# Recognition of a uL30-like domain by an antibody Fv

The target is the large ribosomal subunit protein uL30-like ferredoxin-like fold domain-containing protein.

Target sequence: MSKIAVIRIKGPLQTTAPVKNTMAMLNLNKKFNCVVVEDTPAYKGMLKKVEHLVAWGEVTDETVKMLEKRKKGKYFALNPPKGGFERKGTKMPFKLRGAYGYRKEKINDLIKRML

Starting Fv, numbered sequentially along each chain: VH: EVQLVESGGGLVQPGGSLRLSCAASGFTFSMFDINWVRQAPGKGLEWVGEIEPRFRLHTTHYAESVKGRFTISRDDSKNSLYLQMNSLKTEDTAVYYCARLKVNEGSDDDEELRTSPWGQGTTVTVSS VL: DIVMTQTPLSLSVTPGQPASISCKSSQSLDEGDGKFALNWVLQKPGQSPQRLIYEVSKRASGVPDRFSGSGSGTDFTLKISRVEAEDVGVYYCMQSLETPTFGQGTKLEIK

Folding the sequences together gives this model.
């Protein structure tokens, strides 16, 4: 029913096999790649394992339509965000004014800055 | 072309107020920190304050010398930045510039900083 | 606040000769990815400031290649390989790691 968008925001891959496998299963192998998936417990479980490498949230149909311009098969290749990330950057979660993790509907604003 | 244009400067008495404006064009104004910088006659550049973009809640930061007296605001729909200056002192006499000085982590610095603009400045004179 | 200290504060140069300006910060300007948030700004006589260098060594649009920047950590240098008459003005270093702050400025004059 509802869809979520997931954006890889950190460049260096983790060396642990579970994290690397989860990112590959999500089709998030490169920095600023984005996918749209169904909001399911299975996907949320995967997102918990890689929370520090991604930004994610509930995506609107309007935003998904805009993402089609960036489509590369199973993922979308986004540009770096105009104006950069939140003030605390990729080392802090969104709730602490950083960039990573769950950001609710604010994922749509981030995607628009990356088109 | 990327451009910032200040206006609203003038002569004002100590204790008075003045509002400066900065009009932006040629870039996505709403996505950037915008700064006020001033230069007293014969002196160096002094940062006055900044206002963050909407996605960072329009949070403001001020130099200690102006905190409580100056208020920065923006209107993203008009691509405009404002500086409300209250309780003016003679030491506030300066040319005031608006400028885009930085971008945050994750940005394409080459695209966003190569043409990072400063305005032409507007002069504020505070004297009896 | 991060304090930026420039040396020298005044420089008089014969045309065609090199010039060098030092800038030191009170703390490291490392952005966390090996990049440093150090900038150079030039203010020519009667003009507004303009960006000269960003990210230590990258020239802004329209800046001649005789201008070069270098450094890391807390120590940075701006060099002009062959000073020309149009290079007259005041040079400021500026950190953009957090709330921006400026050095005192270095006035460059032609002998």
């Amino acid at each position: 029913m509802s869809k979520i968008a997931v954006i890889r925001i950190k460049g260096p891959l983790q060396t642990t096999a579970p994290v690397k496998n989860t990112m590959a299963m999500l089709n998030l192998n490169k920095k600023f790649n984005c996918v749209v998936v169904e909001d399911t417990p299975a996907y949320k479980g995967m997102l918990k394992k890689v929370e520090h490498l991604v930004a994610w949230g509930e995506v609107t149909d309007e935003t998904v339509k805009m993402l089609e311009k960036r489509k590369k098969g199973k993922y979308f290749a986004l540009n770096p965000p105009k104006g950069g990330f939140e003030r605390k950057g990729t080392k802090m979660p969104f709730k602490l004014r950083g960039a990573y993790g769950y950001r609710k509907e604010k994922i749509n604003d981030l995607i628009k800055r990356m088109l | 072309e990327v451009q910032l244009v200040e206006s609203g400067g003038g002569l004002v008495q100590p204790g008075g107020s003045l509002r400066l404006s900065c009009a932006a064009s040629g870039f996505t104004f709403s996505m950037f920190d915008i700064n006020w910088v001033r230069q007293a006659p014969g002196k160096g550049l002094e940062w006055v304050g900044e206002i963050e973009p909407r996605f960072r809640l329009h949070t403001t930061h001020y130099a200690e010398s102006v905190k409580g007296r100056f208020t920065i605001s923006r209107d993203d729909s008009k691509n405009s930045l404002y500086l409300q200056m209250n309780s003016l002192k003679t030491e506030d006499t300066a040319v005031y510039y608006c400028a885009r000085l930085k971008v945050n982590e994750g940005s394409d610095d080459d695209e966003e900083l190569r043409t990072s603009p400063w305005g032409q400045g507007t002069t504020v004179t505070v004297s009896s | 606040d991060i304090v930026m200290t420039q040396t020298p504060l005044s420089l008089s140069v014969t045309p065609g000769q090199p010039a060098s300006i030092s800038c030191k910060s009170s703390q490291s300007l490392d952005e966390g990815d090996g990049k440093f948030a150090l900038n150079w700004v030039l203010q020519k006589p009667g003009q507004s400031p303009q960006r000269l260098i960003y990210e230590v060594s990258k020239r802004a649009s329209g800046v001649p290649d005789r201008f070069s920047g270098s450094g890391s950590g807390t120590d940075f240098t701006l060099k002009i390989s062959r000073v020309e008459a149009e290079d007259v003005g005041v040079y400021y270093c500026m950190q953009s790691l957090e709330t921006p702050t400026f050095g005192q400025g270095t006035k460059l004059e032609i002998k």

Every structure and binding outcome described here is a computational prediction, not a measurement.

## Step 1. VH N104->P

The substitution VH N104->P, in CDR-H3, is computed to be strongly unfavorable. The asparagine rests against target G84 and hydrogen-bonds to the backbone of target F85, whereas the proline variant has no reliable predicted pose. Proline cannot donate a hydrogen bond and also restricts the shape of the loop, so either effect may be responsible. The starting design remains the current lead.

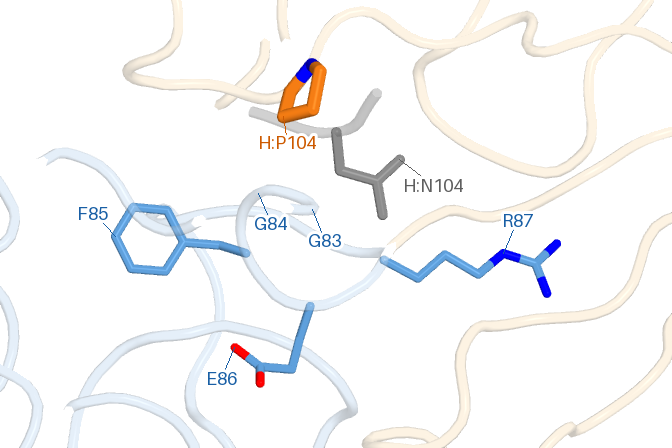
VH N104->P beside target G83 through R87, with the old side chain in gray, the new one in orange and target residues in blue. Only one of the repeated predictions is pictured each time, with dashes for its possible hydrogen bonds; the discussion ignores those that don't recur across predictions.

## Step 2. VH E105->S

With VH E105->S, at the next position in CDR-H3, the Fv is much less likely to bind, by the model. The glutamate makes a main-chain hydrogen bond with the backbone of target F85, while its side chain lies against target T90 and hydrogen-bonds to both that residue's backbone and its hydroxyl. The serine variant cannot be placed with confidence. Serine probably lacks the reach and the acceptor atoms to engage the threonine in this way, and the glutamate stays.

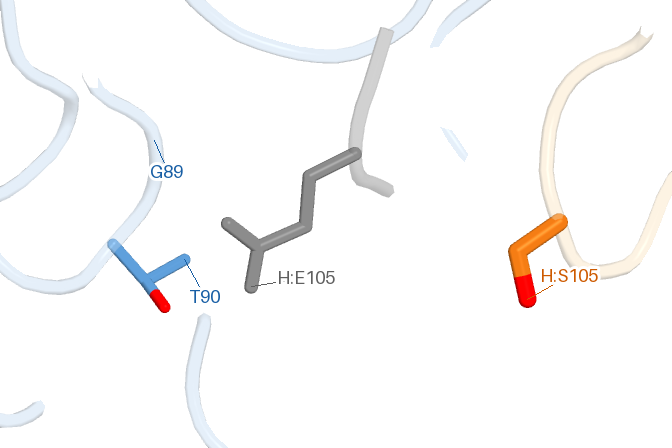
VH E105->S near target G89 and T90, with the variant overlaid on the earlier design's pose.

## Step 3. VH R56->M

In CDR-H2, VH R56->M is computed to be strongly favorable. The arginine hydrogen-bonds to the backbone of target F85 and lies against target E86 and R87. Methionine gives up the hydrogen bond and settles against target E86 and R97. Elsewhere, VH D33 gains a salt bridge to target R87, and the framework residue VH H61 loses contact with it.

A plausible explanation is that a positive side chain is costly so close to the target's arginines, whereas methionine offers flexible packing without the charge. This variant becomes the current lead.

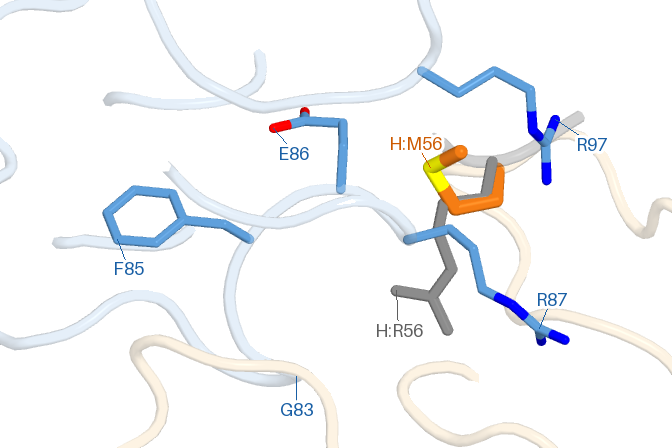
VH R56->M among target F85, E86, R87 and R97.

## Step 4. VH M31->Y

The CDR-H1 substitution VH M31->Y leaves the Fv about as likely to bind as the current lead, by the model. Tyrosine lies against target K82 and R113 just as methionine does, suggesting that either can cover the hydrocarbon stems of these basic residues.

Other contacts shift: VH F55 meets target E86, VH M56 trades target R97 for R87, and VH H61 regains target R87, while VH N104 loses its hydrogen bond to target F85. These changes appear to balance, and the substitution is not carried forward.

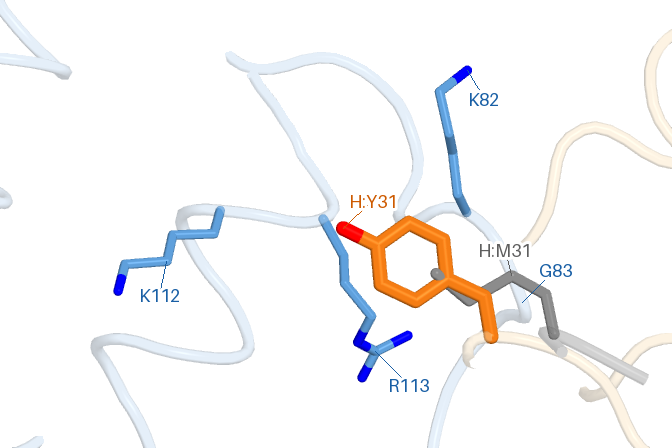
VH M31->Y beside target K82, G83, K112 and R113.

## Step 5. VH N104->R

By the model, VH N104->R makes the Fv less likely to bind. Arginine preserves the asparagine's contact with target G84 and its hydrogen bond to the backbone of target F85, and it also reaches target G83. However, it brings a positive charge close to target R87, which loses its salt bridge with VH D33 and its packing with VH E52. VH M56 also parts from target R97. Charge repulsion probably outweighs the added contact, and the current lead keeps its asparagine.

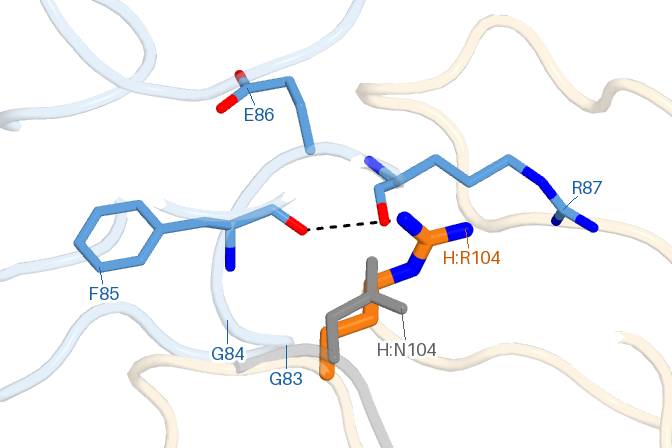
VH N104->R alongside target G83, G84, F85 and R87.

## Step 6. VH E105->S

Made this time in the presence of VH M56, VH E105->S is again computed to be highly unfavorable. In the current lead, the glutamate fits against target G89 and T90 and retains its hydrogen bonds to target F85 and T90. With serine, no dependable pose emerges. The gain in CDR-H2 does not seem to reduce the reliance on this part of CDR-H3, and the substitution is dropped.

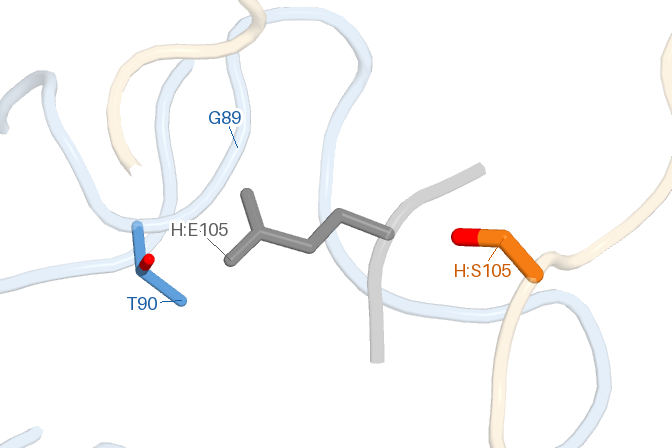
VH E105->S superimposed on the earlier design's pose, next to target G89 and T90.

## Step 7. VH E52->Q

An Fv carrying VH E52->Q, in CDR-H2, is far less likely to bind, by the model. The glutamate lies along target R87 and forms salt bridges with both target R87 and R97. Glutamine only grazes the first of these, and VH M56 loses contact with the second. Because glutamine has nearly the same size and shape as glutamate, the comparison points to negative charge as the property that matters. The glutamate is retained.

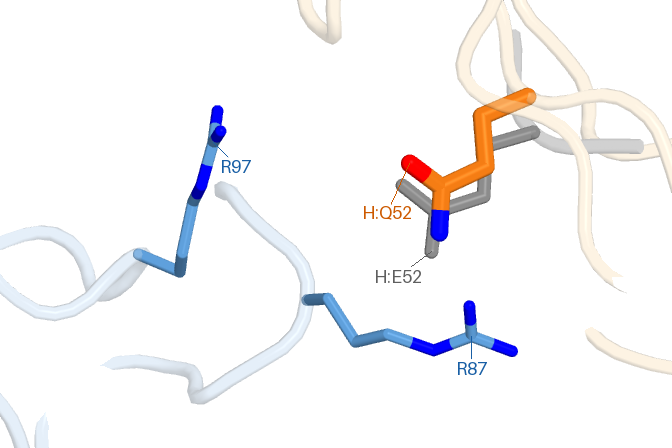
VH E52->Q with target R87 and R97.

## Step 8. VH N104->D

The computed effect of VH N104->D is strongly unfavorable. Where asparagine contacts target G84 and bonds to the backbone of target F85, aspartate yields no trustworthy arrangement of the complex. The two side chains are similar in shape, but aspartate replaces a hydrogen-bond donor with a charged acceptor, which would be poorly suited to facing a backbone carbonyl. Having target R87 nearby does not appear to compensate, and the current lead is unchanged.

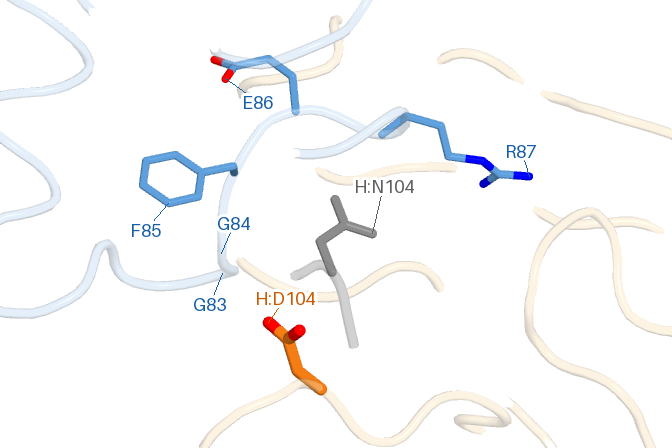
VH N104->D near target G83 through R87, with the variant placed on the earlier design's pose.

## Step 9. VH N104->I

After VH N104->I, the design is much less likely to bind, by the model. No reliable pose is found, so there are no new contacts to compare with those of asparagine at target G84 and F85. Isoleucine has no polar group to offer the target backbone, and its branched shape may fit badly beside it. Of the replacements tried here, only arginine, a side-chain donor like asparagine, supports a defined pose. VH N104 stays.

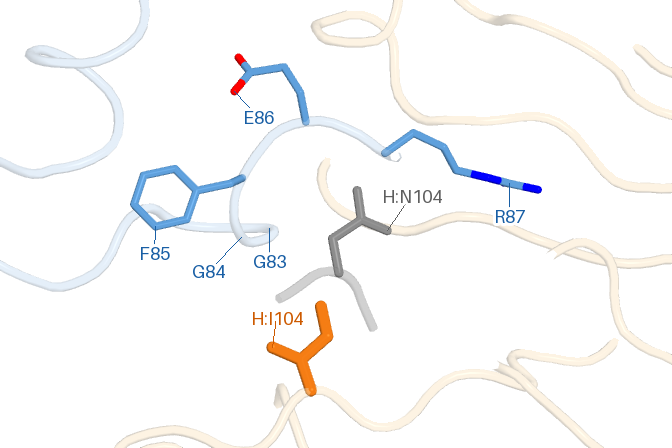
VH N104->I overlaid on the earlier design's pose, beside target G83 through R87.

## Step 10. VH E52->R

The substitution VH E52->R is computed to be very unfavorable. It removes the carboxylate that bridges target R87 and R97, and the model no longer settles on a binding geometry. In the old pose, the new arginine would face side chains of its own charge. Repulsion is a likely contributor, although step 7 suggests that losing the acid is already very costly. The variant is set aside.

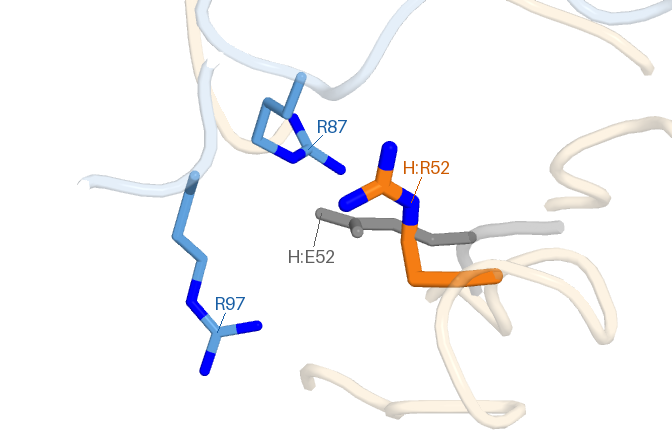
VH E52->R shown with target R87 and R97.

## Step 11. VH E105->L

With VH E105->L, the model finds the Fv far less likely to bind. Glutamate both packs against target G89 and T90 and hydrogen-bonds to the threonine, while the leucine variant has no well-defined pose. Leucine supplies bulk without polarity, and serine supplies polarity without length. Together they suggest that the site needs a hydrogen-bond acceptor on a sufficiently long side chain. The current lead keeps VH E105.

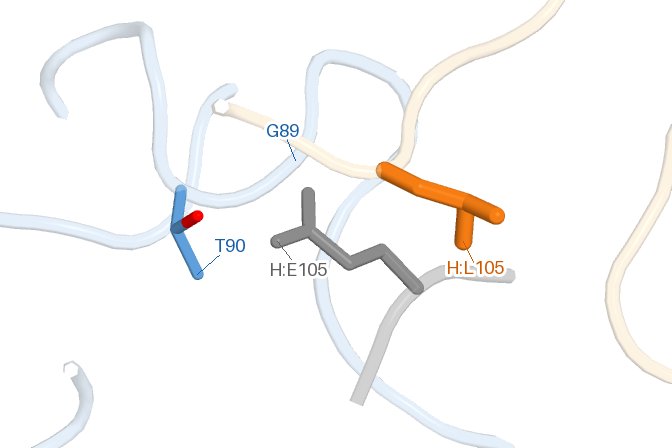
VH E105->L with target G89 and T90.

## Step 12. VL G32->S

In CDR-L1, VL G32->S is computed to be favorable. Glycine makes no consistent contact with the target, and serine only brushes target K91. So faint a contact does not explain the gain. Serine may help by limiting the flexibility of the loop, but that is conjecture. The variant, which also carries VH M56, becomes the current lead.

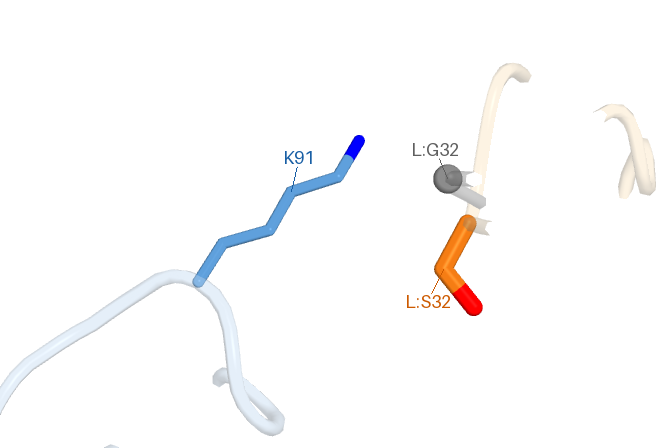
VL G32->S beside target K91.

## Step 13. VL S32->A

The substitution VL S32->A is computed to be roughly neutral. Serine's glancing contact with target K91 gives way to similarly light contacts between alanine and target T90 and K91. The hydroxyl therefore seems dispensable, which is consistent with either small side chain steadying the loop relative to glycine. Serine remains in the current lead.

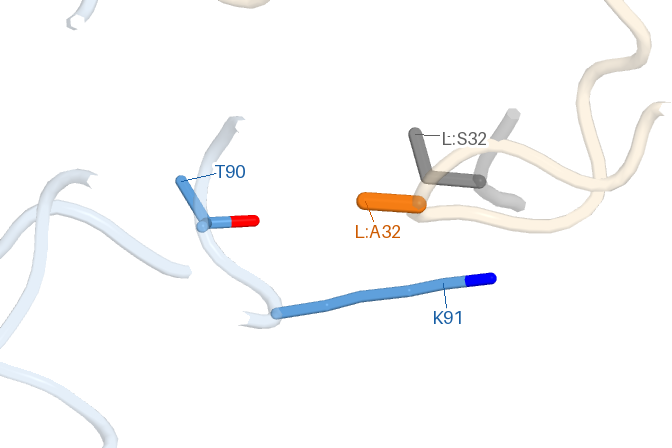
VL S32->A near target T90 and K91.

## Step 14. VH K102->W

By the model, the CDR-H3 substitution VH K102->W leaves the Fv much less likely to bind. In the current lead, lysine lies against target R87 despite their like charges. With tryptophan, the complex cannot be positioned reliably. A broad, rigid ring may crowd the space where that arginine meets the binder's acidic residues, although a single replacement cannot separate size from charge or loop shape. Lysine is kept.

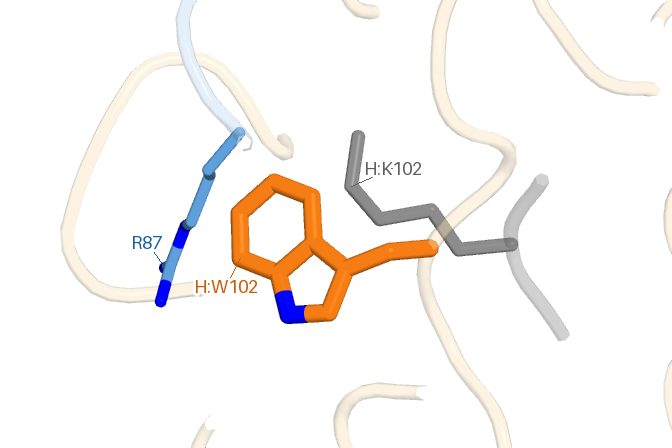
VH K102->W with target R87.

## Step 15. VH E52->R

Repeated with VL S32 in place, VH E52->R is once more computed to be strongly unfavorable. The glutamate still pairs with target R87 and R97 in the current lead, and the arginine variant again lacks a credible pose. The VL substitution apparently does not offset a reversed charge at this site, so VH E52 stays.

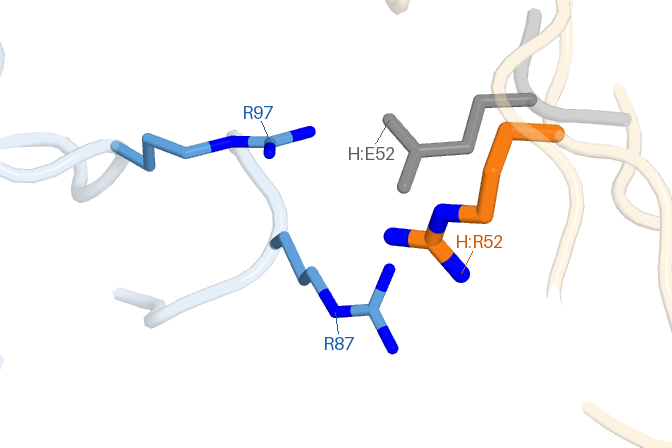
VH E52->R in a close view with target R87 and R97.

## Step 16. VH F32->M

In CDR-H1, VH F32->M is computed to be unfavorable. The phenylalanine rests on target G83, which methionine scarcely reaches. VH M56 and VH H61 gain contact with target R87, and VH N104 gains a hydrogen bond to the backbone of target G83. Against this, target R87 loses its salt bridge to VH D33 and its packing with VH E52, and VH F55 separates from target F85.

Glycine leaves its backbone exposed, and a flat ring probably covers that surface better than a flexible chain. Phenylalanine is retained.

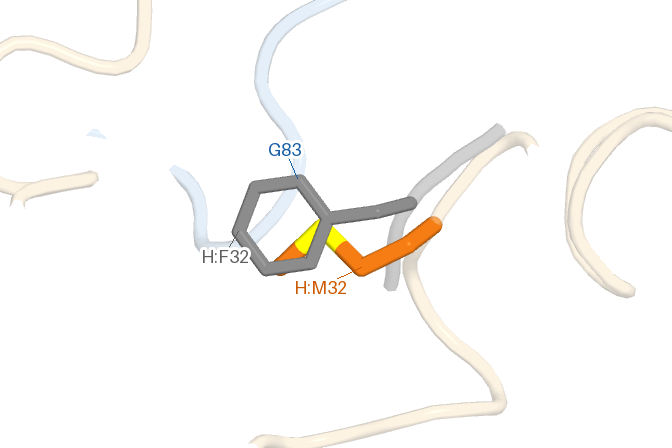
VH F32->M next to target G83.

## The resulting design

The best design overall is the one from step 12, carrying VH R56->M and VL G32->S. By the model, it is far more likely to bind than the starting Fv, although its interface is predicted with only moderate confidence.

Final sequence: VH: EVQLVESGGGLVQPGGSLRLSCAASGFTFSMFDINWVRQAPGKGLEWVGEIEPRFMLHTTHYAESVKGRFTISRDDSKNSLYLQMNSLKTEDTAVYYCARLKVNEGSDDDEELRTSPWGQGTTVTVSS VL: DIVMTQTPLSLSVTPGQPASISCKSSQSLDESDGKFALNWVLQKPGQSPQRLIYEVSKRASGVPDRFSGSGSGTDFTLKISRVEAEDVGVYYCMQSLETPTFGQGTKLEIK

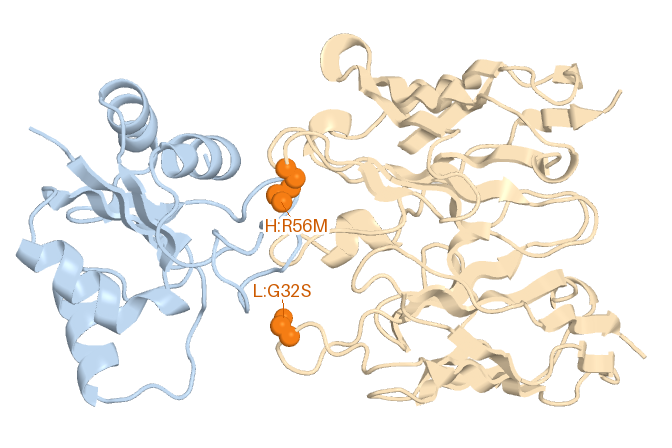
The whole final complex, with the target in pale blue, the binder in pale orange and the side chains from VH R56->M and VL G32->S as orange spheres.

## What this target wants from a binder

The modelled site consists mainly of a basic, glycine-rich loop running from target P80 to K91, together with target R97 and the helical residue R113. The predictions favor acidic side chains around target R87, supplied by VH D33, VH E50 and VH E52. Only VH E52, which also pairs with target R97, is tested directly, and neutralizing or reversing its charge carries a large computed penalty. Nearby, neutral methionine is much preferred to arginine at VH position 56, and slender lysine to tryptophan at VH position 102.

Along the target loop, the predictions favor closely matched polar groups: asparagine at VH position 104 for the backbone of target F85, and glutamate at VH position 105 for target T90. They also favor an aromatic ring at VH position 32, over target G83. There is more freedom at VH position 31, where methionine and tyrosine serve about equally against target K82 and R113. At VL position 32, serine is preferred to glycine, and alanine does about as well as serine.

The changes to avoid, by the model, are adding positive charge near target R87, putting proline, aspartate or isoleucine in place of VH N104, and exchanging VH E105 for a short or nonpolar side chain.